Fitting a minibinder to a bacterial ASCH domain

How does a small helical protein grip a surface where acidic and basic side chains lie close together, mixed in with exposed hydrophobic groups? That is the problem posed by our target, a bacterial ASCH domain-containing protein.

Here is the target: MRDVYPKRKGDGSLFIPLRTEFFDQFRAGTKREEFRPYGPRWNERTCKPGRKVTLSRGYSRDRLKGKVAGFRVDENPIALPGWLECYGEGGKAACIEIEL

And here is the 94-residue minibinder we start from: NRERRRQREIARYTDQLARLQAVAEMLVQKRDKAGGGARRRHQRRFRLVVRVHRMVRRQLDRLNGDNFPPPPAAAAGAANIDPEAFLQELEQQQ

Predicted structure:
């Protein structure tokens, strides 16, 4: 009946698909945090320090492996890179520090 | 050649995104200090800046092959805006 686990992304490595610009910044070491809408998908439980992370250039096979190094919430995220064009004004950002 | 042209377009869109971001942040600051009609004007301009920003980001995504779902459709208004002319107009008013 419920061979349900662990088929979901949340049951293993945290999968984070990135625009090419931001993926390349992680690869180069000039970006250390990723920003997602704070909520059921992106929170203190899903982004625990030590959890393995897979960064992906979009949904391609070009990937970087790392781990969550920290987590914080930004209550006014408009200045965060990439935030405005994806999410506009409003909401809170899950700020996920990633160590490759 | 085609790749050099593509790289120049990527650089142009990247510059426009940074400038649109700066204008958006300035408009939020002005809106938050204003009341009445000035507040409404800054909010209307802010919403338009966000729509243009999303339009430019979509073009950059196309050039980079970034296949992300589009943001919720802007109801209207930005598709016919020339981002550079729009930016120059807004930057001149500052």

Every structure and every change in binding here is computed rather than measured. Each mutant is built on the best design so far, which I call the template, and mutations are always in the binder.

At the outset, the binder's first two helices meet the target's Ile78, Ala79, Leu84, Glu85 and Glu89. The end of the second helix and the following loop cover the target's Arg19 and Thr20.

We begin with glutamine in place of Asp66 and valine in place of Asn67, a mutant predicted to bind far worse. In the template, loop residue Asp66 hydrogen-bonds to both the backbone and side chain of target Thr20, while Asn67 has no lasting partner. The mutant cannot be placed reliably. Perhaps those bonds need the short aspartate, though valine could also disturb the loop.

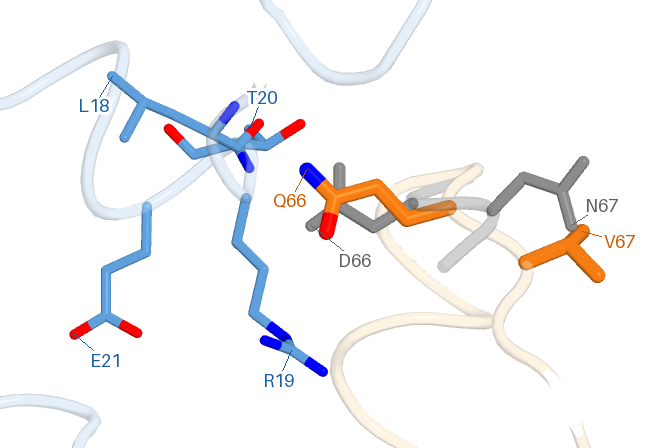
Glutamine 66 and valine 67 are overlaid on the template's pose by target Leu18, Arg19, Thr20 and Glu21, with old side chains gray, new ones orange and target residues blue. Only one of the repeated predictions is pictured each time, with dashes for its possible hydrogen bonds; only those that persist from model to model count as bonds in the text.

Glutamine in place of Arg4, with valine in place of Ala22, probably tightens binding, according to the prediction. Neither first-helix position holds a steady contact before or after. Binder His53 gains a hydrogen bond to target Glu85, but the link to either mutation is unclear. We carry both forward.

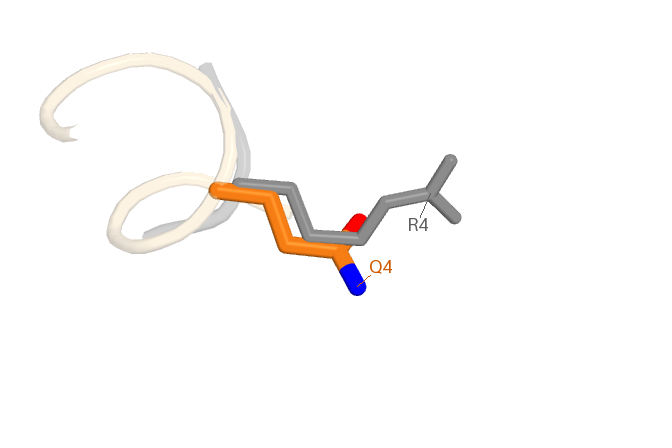
Glutamine replaces Arg4, with no target residue near enough to draw.

Threonine in place of Leu17 brings a predicted gain in affinity. Leucine has no lasting partner at this first-helix position, and threonine only grazes target Glu85, hardly enough to explain the gain. This mutant becomes the template.

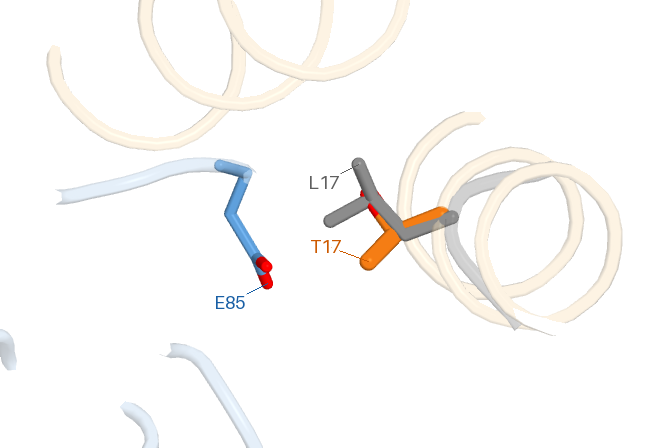
Threonine replaces Leu17 near target Glu85.

After valine goes in place of Ala24, modelled affinity is sharply reduced. Either residue merely brushes target Leu84 from the first helix, yet the binder shifts. I infer that there is little room for a branched side chain here, and alanine stays.

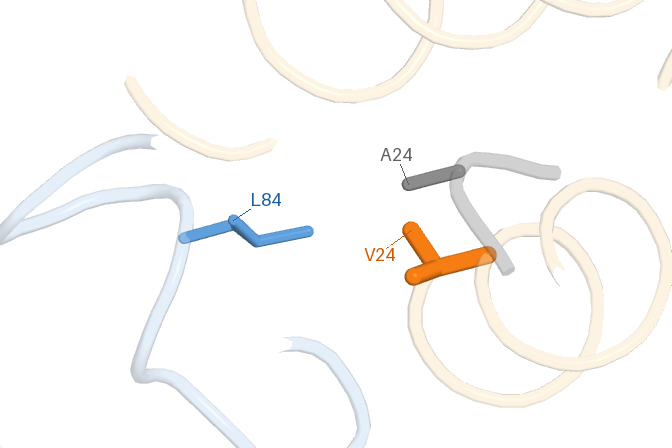
Valine replaces Ala24 beside target Leu84.

With methionine in place of His53 and arginine in place of Pro83, computed affinity rises. On the second helix, the template's histidine rests against target Glu85, whereas methionine reaches Leu84 as well. A flexible, nonpolar chain plausibly suits that leucine. Position 83, in the fourth helix, has no steady contact either way, but may still contribute. Both mutations join the template.

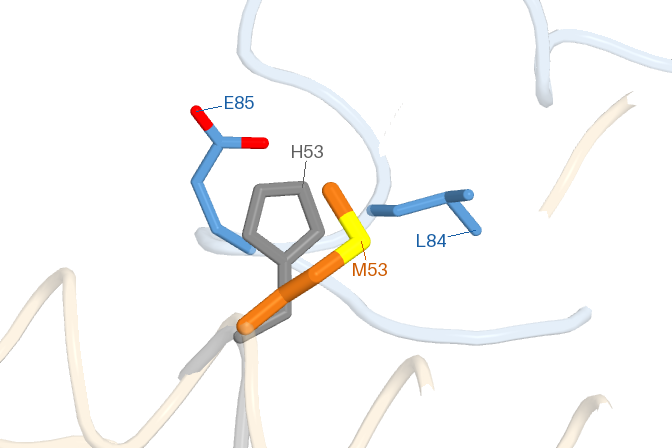
Methionine replaces His53 beside target Leu84 and Glu85.

Tyrosine in place of Met53, with leucine in place of Asp61, seems to hurt predicted binding badly. No dependable complex emerges, so we can only reason from the template. Leucine cannot reproduce the salt bridge from Asp61, on the second helix, to target Arg19, and a rigid ring may not fit where methionine lies. We keep neither.

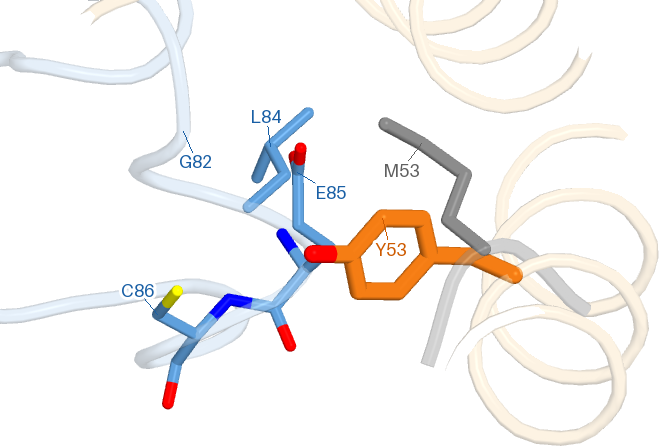
Tyrosine 53 is overlaid on the template's pose near target Leu84, Glu85 and Cys86.

The mutant with serine in place of Asp61 and tyrosine in place of Pro69 is predicted to bind worse. Serine gives up the salt bridge and scarcely reaches target Arg19. In the loop, tyrosine trades proline's faint contact with that arginine for faint ones with target Met1 and Tyr59. Binder Arg54 gains a hydrogen bond to the backbone of target Glu85, but some packing against target Leu84 and Leu18 is lost. The missing charge pair is a plausible cause, and the template stands.

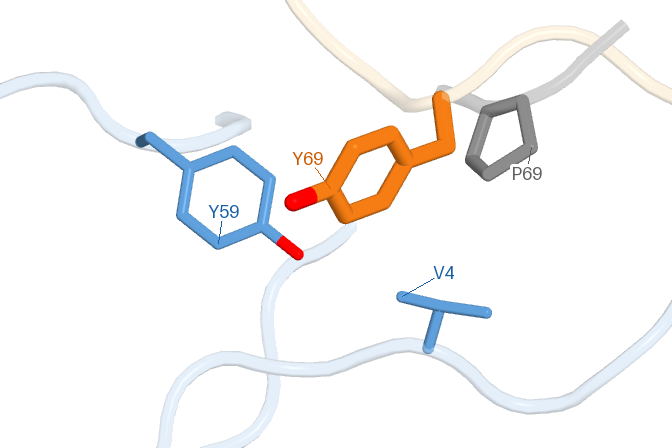
Tyrosine replaces Pro69 near target Val4 and Tyr59.

Glutamine in place of Glu25 is probably indistinguishable from the template in modelled binding. Both side chains lie against target Ala79 from the first helix, which suggests that this contact does not need a charge. Glutamate stays.

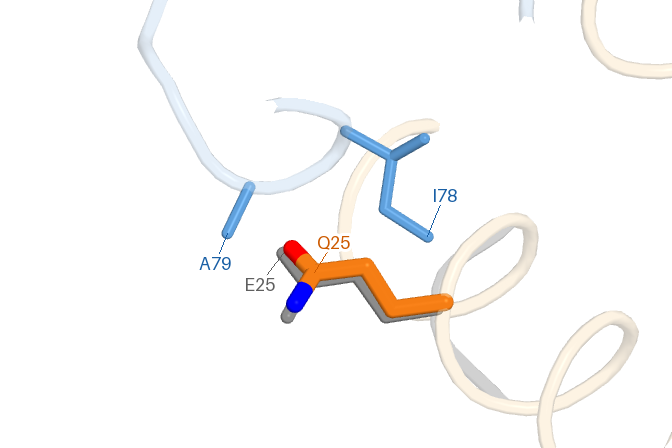
Glutamine replaces Glu25 beside target Ile78 and Ala79.

Arginine in place of Met53, with glycine in place of Asn80, brings a large predicted loss of affinity. Arginine forms a salt bridge with target Glu85, but neither it nor binder Val50 now covers target Leu84. The new charge pair may be poor payment for that hydrophobic contact. Position 80 holds no steady contact either way, though glycine might loosen its loop. Both are dropped.

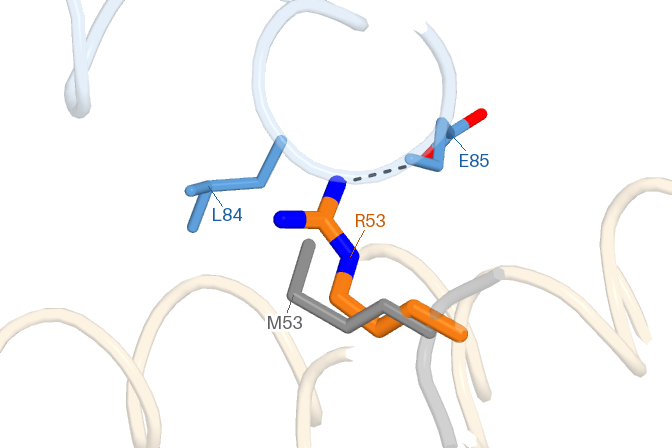
Arginine replaces Met53 near target Leu84 and Glu85.

After phenylalanine goes in place of Asn64 and histidine in place of Phe68, expected affinity is essentially unchanged. Phe68 spreads across target Pro17, Leu18, Arg19 and Gly58, and histidine holds none of them. However, the new phenylalanine adds target Glu21 to the existing Thr20 contact, and the binder shifts so that its Pro69 and Pro70 cover target residues 17 to 19. These gains may offset the losses, which include the bridge from binder Arg57 to target Glu85. We keep the template.

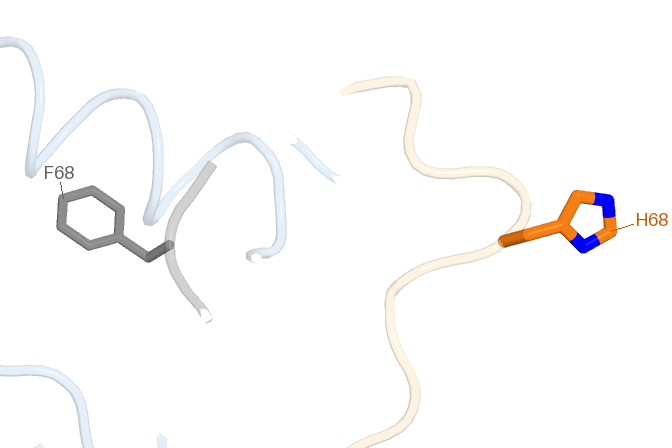
Histidine replaces Phe68, with the old binder overlaid on the new pose and no target residue close enough to draw.

With lysine in place of Arg57 and methionine in place of Phe68, predicted affinity holds steady. Arg57, on the second helix, bridges target Glu21 and Glu85 despite the like charge of target Arg19 nearby. Lysine keeps the Glu21 bridge and adds contact with target Phe22. Methionine retains only Arg19 among the ring's partners, so again the ring looks replaceable. Neither mutation is adopted.

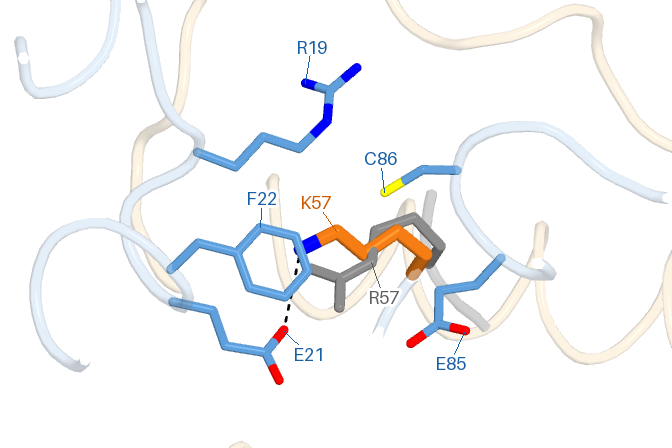
Lysine replaces Arg57 among target Arg19, Glu21, Phe22 and Glu85.

Methionine in place of Arg31, with tyrosine in place of Arg54, appears very damaging to computed binding. In the template, Arg31 pairs with target Glu89 and Arg54 lies along target Glu85. The mutant's placement is too uncertain to read, but removing two positive charges beside an acidic stretch is a reasonable suspect. The template stays.

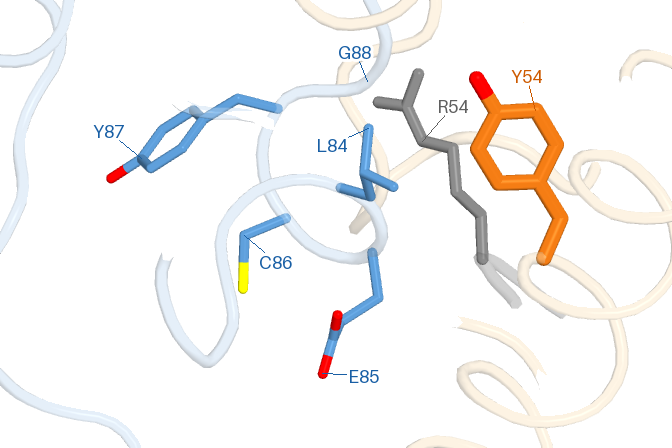
Tyrosine 54 is overlaid on the template's pose beside target residues Leu84 through Gly88.

The mutant with methionine in place of Gln43 and tyrosine in place of Val50 is expected to bind worse. Both sit on the second helix. Methionine loses glutamine's hydrogen bond to target Glu89, while tyrosine keeps valine's contact with target Leu84 and extends to Gly88. Either the lost bond or the added bulk could be responsible, and we discard both.

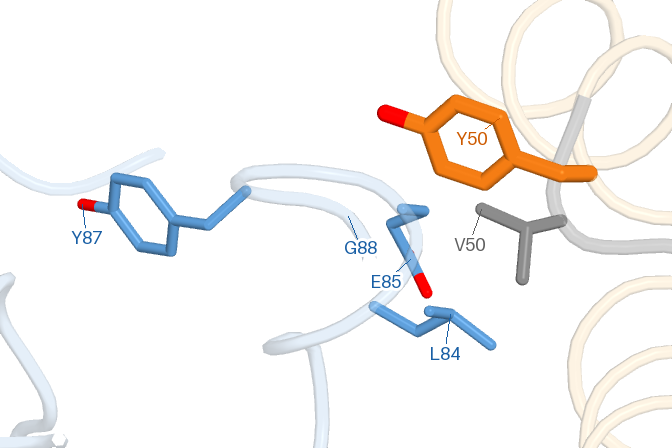
Tyrosine replaces Val50 near target Leu84, Glu85, Tyr87 and Gly88.

Aspartate in place of Glu25, with glutamate in place of Arg57, is predicted to give a far looser complex. No trustworthy arrangement is found. Aspartate shortens the side chain that rests on target Ala79, but I suspect the charge reversal more, since it puts an acid where arginine pairs with target Glu21 and Glu85. We keep neither.

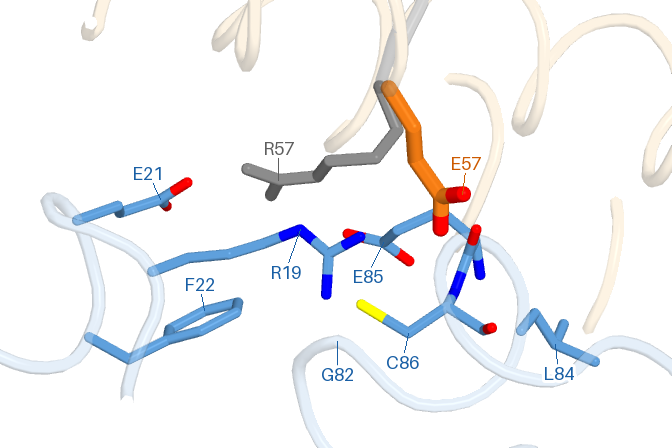
Glutamate 57 is overlaid on the template's pose among target Arg19, Glu21, Phe22 and Glu85.

Glutamine in place of Val28, with serine in place of Val50, brings a modelled loss of affinity. Glutamine preserves the first helix's contact with target Ile78 and adds a hydrogen bond to target Asn76. Serine still meets target Leu84, but the binder shifts. Polar groups may be poorer partners than valine for these hydrophobic residues, and both valines stay.

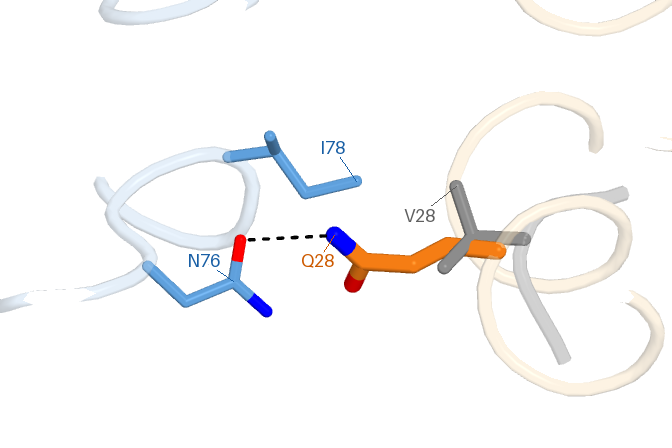
Glutamine replaces Val28 beside target Asn76 and Ile78.

After leucine goes in place of Ala24 and valine in place of Arg47, computed affinity is greatly reduced. Leucine presses on target Leu84, which alanine only brushes, but binder Met53 loses its own hold there. On the second helix, valine gives up arginine's slight contact with target Glu89. Crowding at position 24 would fit both this mutant and the earlier valine, though the lost charge may also matter. The template stands.

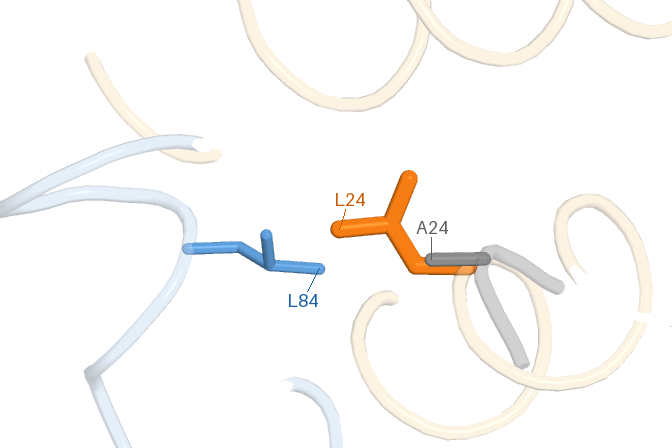
Leucine replaces Ala24 beside target Leu84.

With lysine in place of Arg54 and glutamine in place of Pro71, predicted affinity rises. Lysine lies along target Glu85 just as arginine does, and glutamine loses the loop proline's faint touch on that residue. The gains come at target Tyr59, where binder Phe68 and Pro70 now pack and binder Asp82 makes a backbone-to-backbone hydrogen bond. Removing a proline may let the loop settle there, but we cannot separate the two mutations. Both are carried forward.

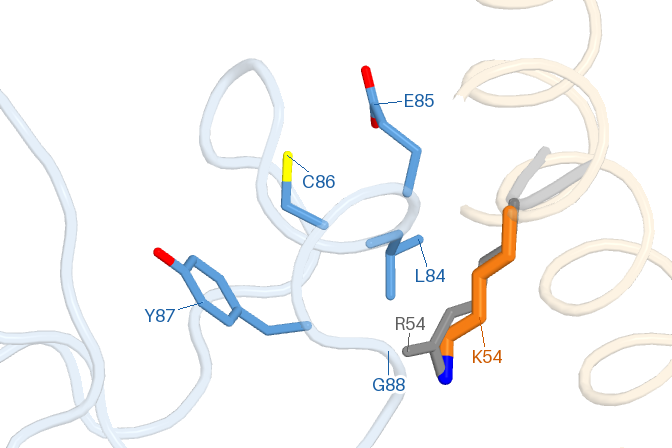
Lysine replaces Arg54 beside target residues Leu84 through Gly88.

Histidine in place of Phe46, with isoleucine in place of Met53, seems to hurt modelled binding severely. Phe46, on the second helix, covers target Leu84 and Glu89, whereas histidine only skims Glu89. Isoleucine keeps target Glu85 but also lets go of Leu84. The binder moves, losing its Gln43 hydrogen bond and loop packing on target Tyr59. Uncovering the leucine is a likely cause, and we reject both.

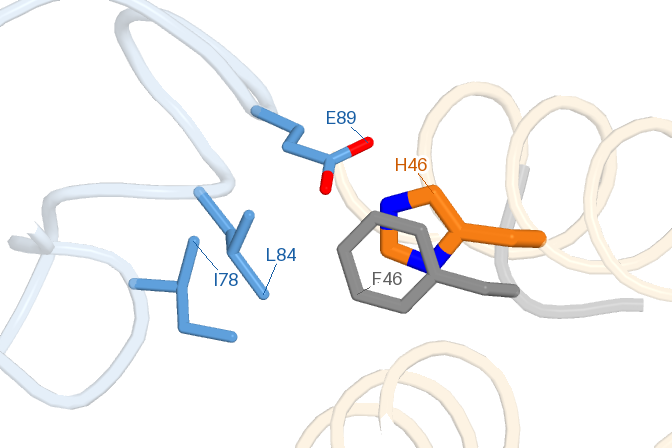
Histidine replaces Phe46 near target Ile78, Leu84 and Glu89.

The best design therefore carries Gln4, Thr17, Val22, Met53, Lys54, Gln71 and Arg83. It is predicted to bind far better than the start, with a confidently modelled interface.

Here is its sequence: NREQRRQREIARYTDQTARLQVVAEMLVQKRDKAGGGARRRHQRRFRLVVRVMKMVRRQLDRLNGDNFPPQPAAAAGAANIDREAFLQELEQQQ

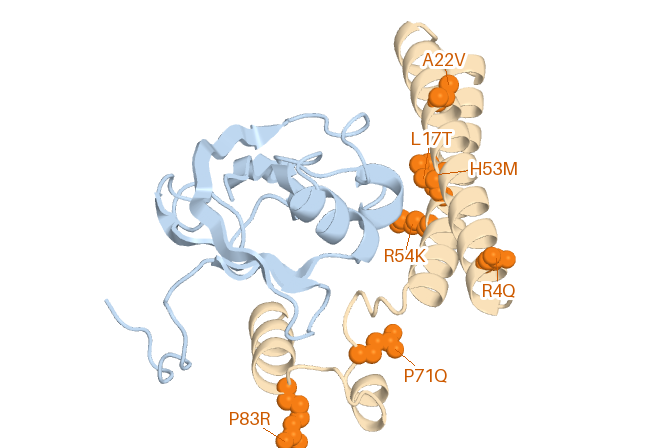
The whole final complex shows the target in pale blue and the binder in pale orange, with side chains that differ from the start as orange spheres.

So what does this target want? The predictions favor nonpolar cover for its Leu84 and Ile78, supplied by binder Phe46, Val50, Met53 and Val28, with a small alanine at position 24. Around that patch they favor positive charges facing the target's glutamates: Arg31, Lys54, and arginine or lysine at 57, helped by a hydrogen bond from Gln43. At target Arg19 and Thr20 they favor the short acids Asp61 and Asp66.

The final model also lays the binder's loop and Phe86 against target Tyr59, and pairs binder Asp82, Glu84 and Glu89 with target Arg63, Arg8 and Arg41, respectively, although no mutant probes those pairs. Binder position 25 tolerates glutamine, and the ring at 68 looks replaceable.

Most mutations come in pairs, so individual blame is uncertain. Still, the predictions argue against enlarging binder position 24, making 57 acidic, removing the aspartates at 61 and 66, or giving up cover of the target's Leu84, even in exchange for a salt bridge.